A nanobody against a GRAM domain-containing protein

The starting design is a nanobody modelled against a GRAM domain-containing protein from Gammaproteobacteria, with most of its contacts coming from CDR3. All structures and binding effects described here are computed predictions; none has been measured.

Target: MESQTIKSTVAAVQNGVARADGKLSLTVSDLSFVPYNTQLGLGPYSIPRGEITKVEKCLGKGGGIMPVTRDALRITLDGGKQFEFILANPEDWLALLTA

Starting nanobody: QVQLVESGGGLVQAGDSLRLSCAASGRTSRFRAMGWFRQALGKEREFVAVIQLSDGDTYYTDSVKGRFTISRDNAKNTVYLQMNSLKPEDTAVYYCARGKVFSEDYNEDENRYPYWGQGTQVTVSS

Computed backbone of the complex, before any changes:
Amino acid sequence: MESQTIKSTVAAVQNGVARADGKLSLTVSDLSFVPYNTQLGLGPYSIPRGEITKVEKCLGKGGGIMPVTRDALRITLDGGKQFEFILANPEDWLALLTA
Amino acid sequence: QVQLVESGGGLVQAGDSLRLSCAASGRTSRFRAMGWFRQALGKEREFVAVIQLSDGDTYYTDSVKGRFTISRDNAKNTVYLQMNSLKPEDTAVYYCARGKVFSEDYNEDENRYPYWGQGTQVTVSS
């Protein structure tokens, strides 16, 4: 069966002080992030859903010492690698990612 | 695909301690949340505790905090529930459950756990 997009949104990935805007998309098998600006060195990322071990809400950051938004998710994989995405309606994504 | 077997239940007096074990077998590698629910006679099954098997993070229902400790032995594919200072209201069938993803928002939701053990009876007499 071909994978169908279940949900997508404009999001930003954050890594320490670095962030990139892009599109976050979910299929039955993968969570994918494609940055709008490929020159920033953040992404694209393809995250197998089967490797996700924890999902939690966290604060979004704008590359400064002050939070930019409160609506982000931290996704932890086997082995401890983490991704953080700033997005609208994180509760909806949390429900999908934990199902 | 995943089998869970509880052990360690029994009859004890109030104030006693008891340790439950849950051994997992089968295709467990994608199921990194493992924990305990309990069901008292005439009541709905309720969440007790869960551990994230990769990093050891834990989450407990309020009524057991400070008295119960969940722990893991990944080499044996086993989790434990150490139950101290037992009370008559802890009397229940204790079920081991295993799910995919640890999340504080959903750890208490039975529907996030596709695999369950048969249950072990814990009875606490006063």

Numbering is sequential along each chain and follows no antibody scheme. CDR3 pairs backbone to backbone with the target strand running from T53 to K57, and also lies against a helix carrying L94, A95 and T98. CDR2 meets target T53, K54 and D78, while CDR1 reaches G50, T53 and D78. Each candidate is compared with the parent sequence, the best design up to that point. All mutations are in the nanobody.

1. V101I changes a CDR3 valine that sits between strand and helix, against target I52, K54, V55 and T98. The candidate is predicted to bind more weakly, and no reliable pose emerges. Isoleucine adds only one carbon, so the space may already be full.

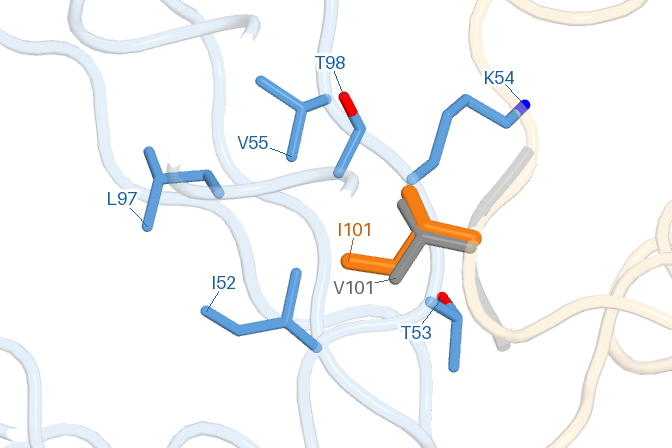
V101I beside target I52 to V55, L97 and T98, with the old side chain gray, the new one orange and target residues blue. Only one of the repeated predictions is pictured each time, with dashes for its possible hydrogen bonds; some don't hold up in repeat predictions, and the text doesn't count them.

2. R112L replaces a CDR3 arginine that hydrogen bonds to the backbone of target A95 and rests on T98 and A99. Predicted binding is weaker, and the placement becomes uncertain. Leucine keeps some hydrocarbon surface but probably lacks the reach and polar tip needed at the end of the helix.

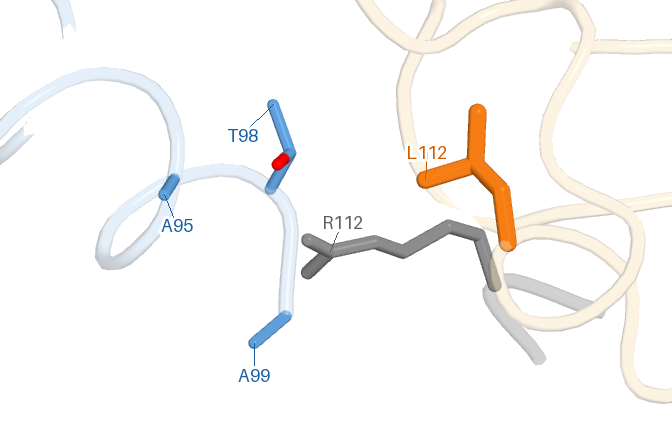
R112L with target A95, T98 and A99.

3. Y106I alters the CDR3 tyrosine lying across target L94, A95 and T98. This candidate is expected to bind more weakly and has no well-defined pose. A compact, branched side chain likely covers this helical face less well than a flat ring.

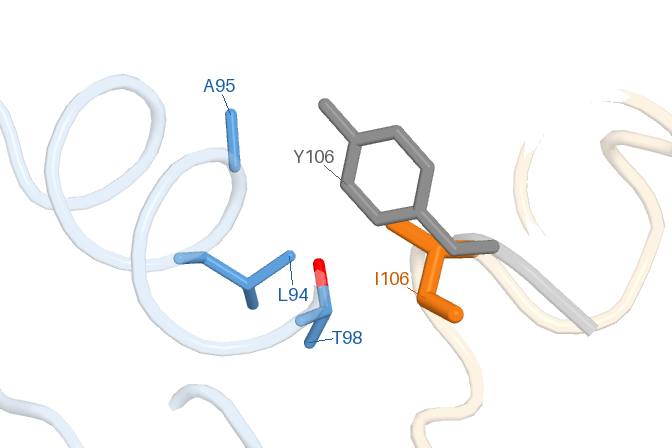
Y106I with target L94, A95 and T98.

4. E104R reverses the charge of a CDR3 residue that has no persistent contact with the target. The nanobody is predicted to bind more tightly, and this becomes the parent sequence. R104 forms a salt bridge with target E56, so the gain plausibly comes from turning a like charge near that glutamate into a partner. Nanobody R112 also shifts, gaining a hydrogen bond to T98 and giving up its contacts with A95 and A99.

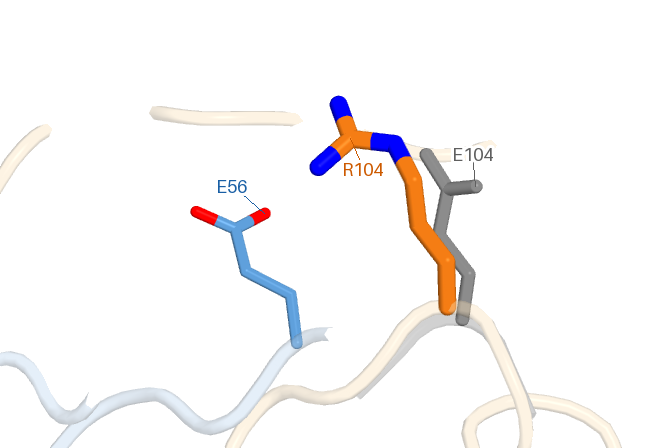
E104R with target E56.

5. R112Q puts a neutral amide in place of the arginine, which now hydrogen bonds to and leans on target T98. The prediction is for much weaker binding. Glutamine keeps both interactions, but nanobody V101 slips from K54 and V55 toward T53, and Y106 leaves T98. New contacts from nanobody R32 and D105 evidently do not compensate. Arginine's length or charge may help seat the whole loop.

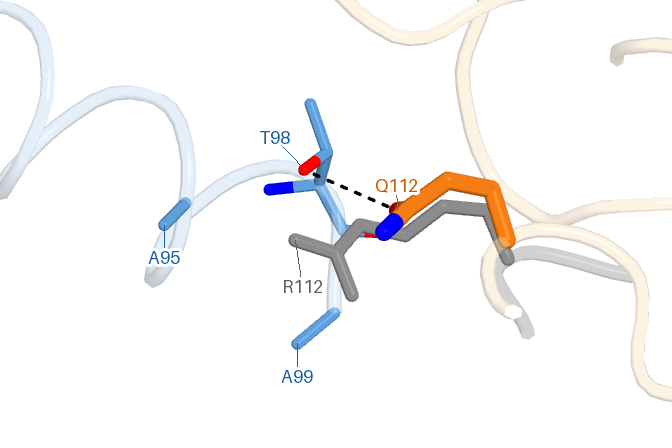
R112Q with target A95, T98 and A99.

6. R112Y brings an aromatic ring to the same contact with target T98. The candidate is predicted to bind far more weakly. Tyrosine still touches T98 but makes no hydrogen bond to it, and nanobody V101 loses V55 while Q52 gains contact with K54. A rigid, neutral ring seems a poor substitute for a flexible cation.

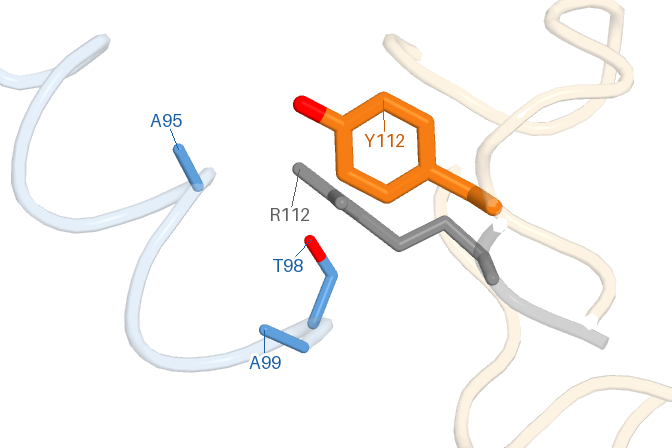
R112Y with target A95, T98 and A99.

7. Y106F removes just the hydroxyl from the ring covering target L94, A95 and T98. It is predicted to bind more weakly. Phenylalanine holds L94 and A95 but loses T98, and the hydrogen bond from nanobody R112 to T98 also disappears. The hydroxyl may help position the ring and its neighbours, though it has no evident hydrogen bond to the target.

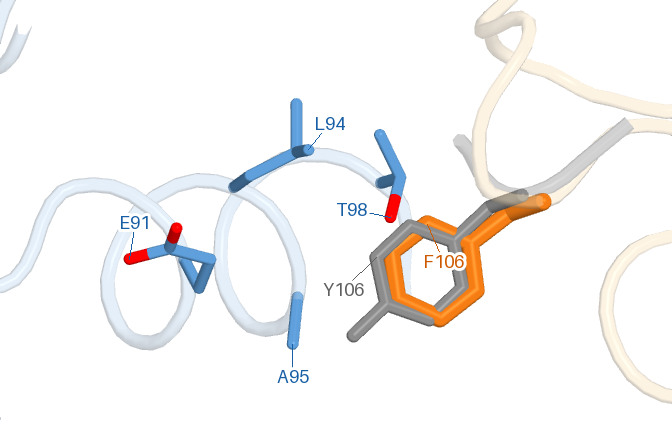
Y106F with target E91, L94, A95 and T98.

8. V101K introduces lysine where valine nestles against target I52, K54, V55 and T98. Modelled binding is much weaker, with no dependable pose. A long, charged side chain would be costly to bury here, especially near K54. As with isoleucine, size is a likely problem.

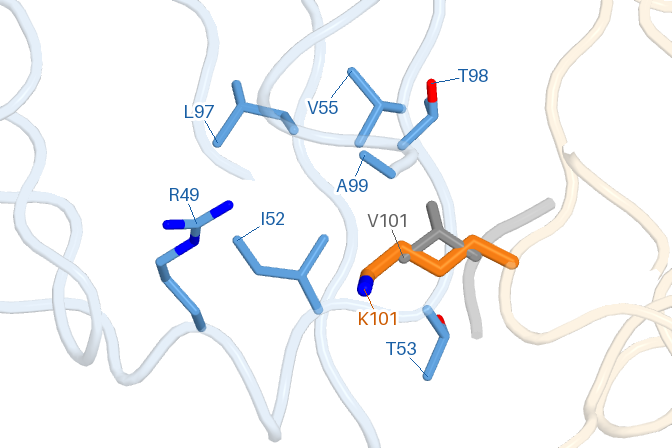
V101K with target R49, I52, T53, V55 and L97 to A99.

9. F102Q changes the CDR3 residue whose backbone pairs with target T53 and V55 and whose ring lies on K54. The candidate is predicted to bind much more weakly and cannot be placed with confidence. Glutamine has the same backbone groups, so its flexible side chain may simply support the strand pairing less well.

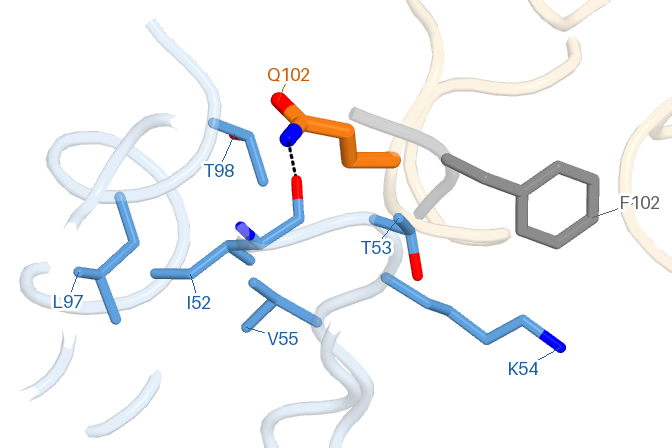
F102Q with target I52 to V55, L97 and T98.

10. R112K keeps a positive charge on the side chain that hydrogen bonds to and touches target T98. Weaker binding is predicted. Lysine preserves both interactions, although nanobody Y106 loses contact with T98. The penalty is smaller than for glutamine or tyrosine on this parent, suggesting that charge helps and that arginine's broad guanidinium group adds something more.

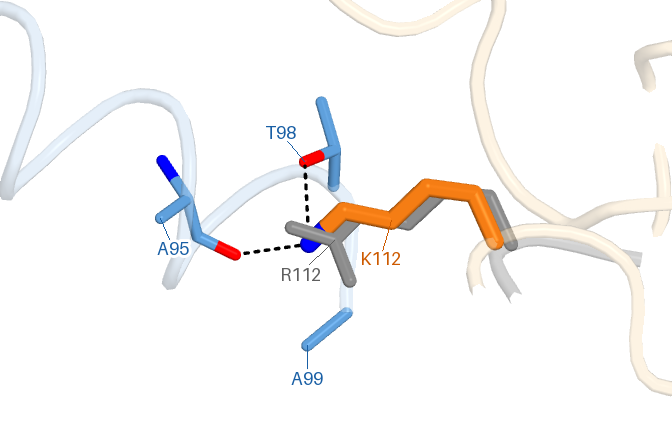
R112K with target A95, T98 and A99.

11. R32N shortens a CDR1 arginine that hydrogen bonds to the backbone of target G50, touches T53 and forms a salt bridge with D78. The candidate is predicted to bind about as tightly as the parent sequence, which is retained. Asparagine keeps only the T53 contact. The nanobody also loses hydrogen bonds from Q52 to T53 and S54 to D78, along with the R104 salt bridge, while R112 regains A99. These contacts do not explain the unchanged outcome.

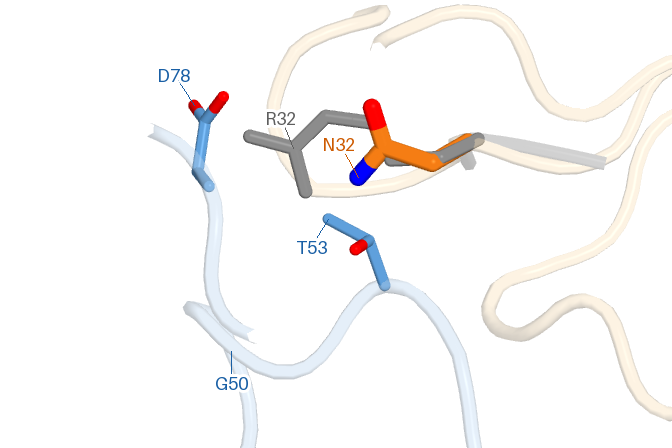
R32N with target G50, T53 and D78.

12. R104K swaps one base for another at the salt bridge with target E56. This one is expected to bind more weakly. Lysine makes no lasting target contact, and nanobody S54 loses its hydrogen bond to D78. Charge alone appears insufficient; arginine's extra reach and forked tip probably suit the carboxylate better.

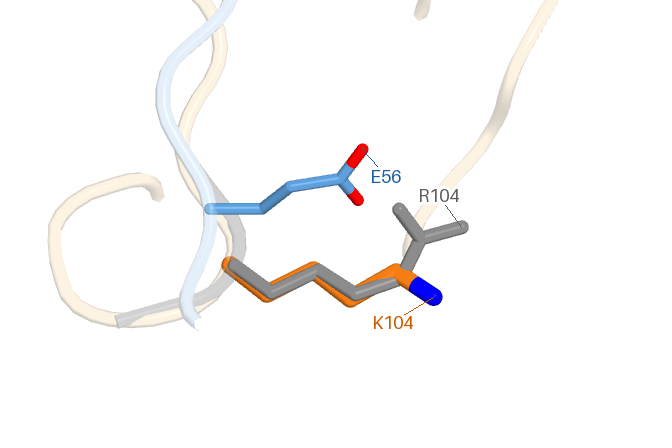
R104K with target E56.

13. F102T puts a small, branched residue at the position that pairs with target T53 and V55 and covers K54. The candidate is predicted to bind more tightly and becomes the parent sequence, carrying E104R + F102T. The backbone hydrogen bonds survive without the ring. Nanobody Q52 trades a hydrogen bond to T53 for packing against T53 and K54, R32 moves from T53 onto D78, and V101 loses V55. Threonine favors extended backbones more than glutamine does, so it may steady the pairing while leaving room for Q52.

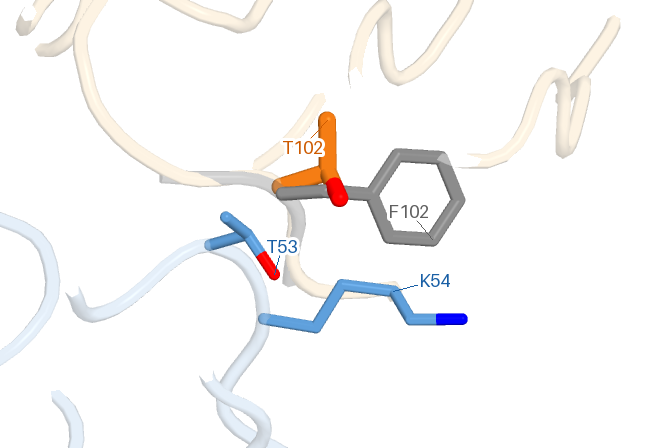
F102T with target T53 and K54.

14. Y106R exchanges the ring on target L94, A95 and T98 for a long cation. Predicted binding is far weaker, and no convincing pose is found. This largely nonpolar patch probably offers little in return for burying a charge, and tyrosine remains the best fit tried.

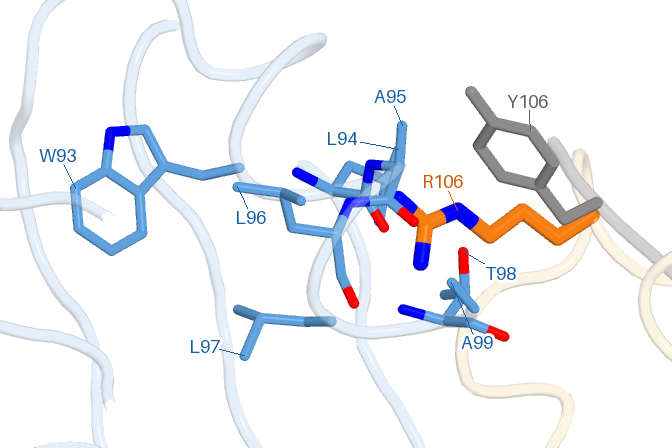
Y106R overlaid on the parent's pose, with target W93 to A99.

15. Q52H changes a CDR2 glutamine that hydrogen bonds to the backbone of target T53 and fits against T53 and K54. The nanobody is predicted to bind much more weakly, with its position unresolved. Histidine can form hydrogen bonds, but its rigid ring may be unable to match the amide's geometry beside the strand.

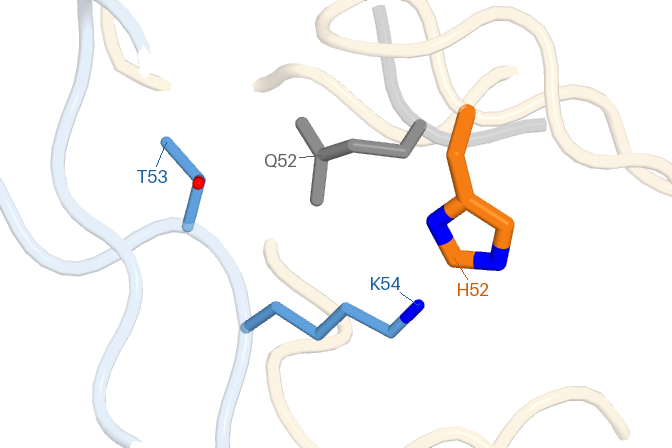
Q52H with target T53 and K54.

16. R112Y is tried on the current parent, where arginine hydrogen bonds to target T98 and the A95 backbone and lies against T98 and A99. Once again the candidate is predicted to bind far more weakly, this time without a reliable pose. Tyrosine presumably cannot reproduce these polar contacts at the end of the helix.

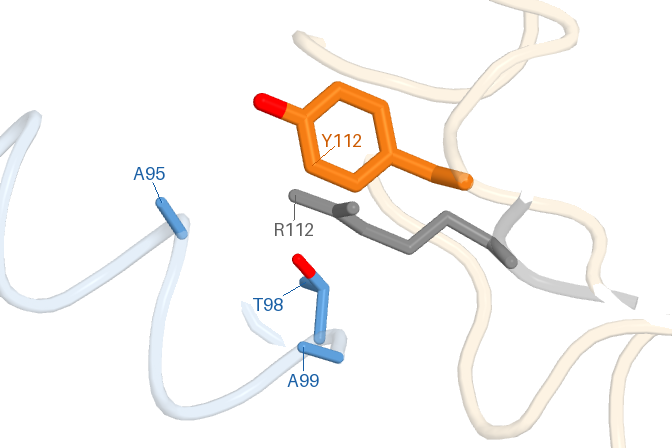
R112Y with target A95, T98 and A99.

17. D57N neutralizes a CDR2 aspartate that forms a salt bridge with target K54. Much weaker binding is predicted, and the model settles on no trustworthy arrangement. Asparagine is nearly the same shape, so the lost charge is the likely cause, even with nanobody D55 still available.

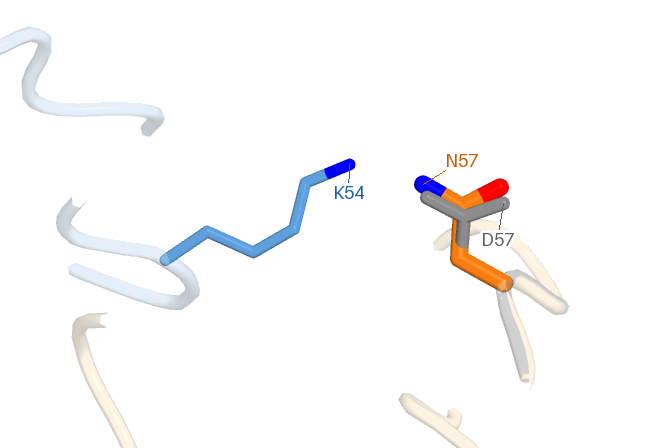
D57N overlaid on the parent's pose, with target K54.

18. R112L now removes the arginine's hydrogen bonds to target A95 and T98 and changes the side chain resting on T98 and A99. The candidate is expected to bind much more weakly, and its pose is uncertain. As in the starting design, a purely nonpolar side chain appears unsuited to this spot.

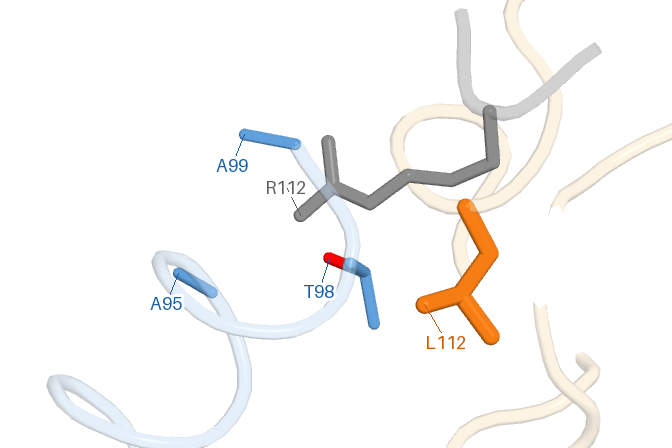
R112L with target A95, T98 and A99.

The best design overall carries E104R + F102T. It is predicted to bind much more tightly than the starting nanobody, with moderate confidence in the modelled interface.

Final nanobody: QVQLVESGGGLVQAGDSLRLSCAASGRTSRFRAMGWFRQALGKEREFVAVIQLSDGDTYYTDSVKGRFTISRDNAKNTVYLQMNSLKPEDTAVYYCARGKVTSRDYNEDENRYPYWGQGTQVTVSS

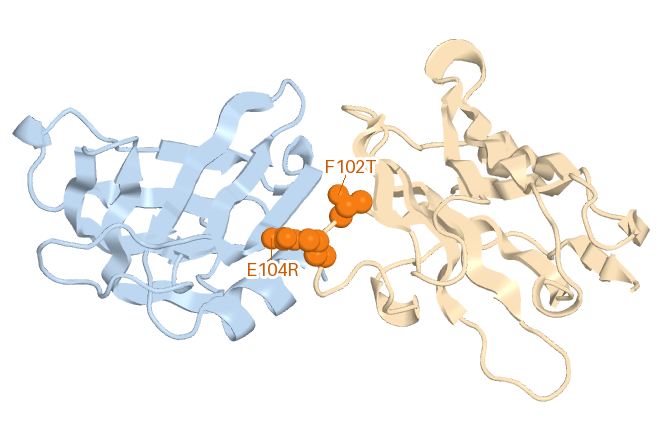
The final complex, with the target pale blue, the nanobody pale orange and the side chains from E104R + F102T as orange spheres.

The predictions favor a binder that pairs with the target's T53 to V55 strand while covering the adjacent helix. Along the strand, they prefer a small valine at nanobody position 101, a strand-friendly threonine at 102, and an arginine at 104 to reach target E56. In CDR2, they favor glutamine at 52 against the T53 backbone and a negative charge at 57 facing K54. On the helix, they prefer tyrosine at 106 over L94, A95 and T98, and arginine at 112 for hydrogen bonds near the helix end. Nanobody position 32 looks more tolerant, though only asparagine is tried.

The predictions argue against larger side chains at 101, glutamine at 102, histidine at 52, neutralizing D57, and any of the tested replacements for Y106 or R112. Even lysine for arginine, or phenylalanine for tyrosine, is predicted to weaken binding at the positions tested.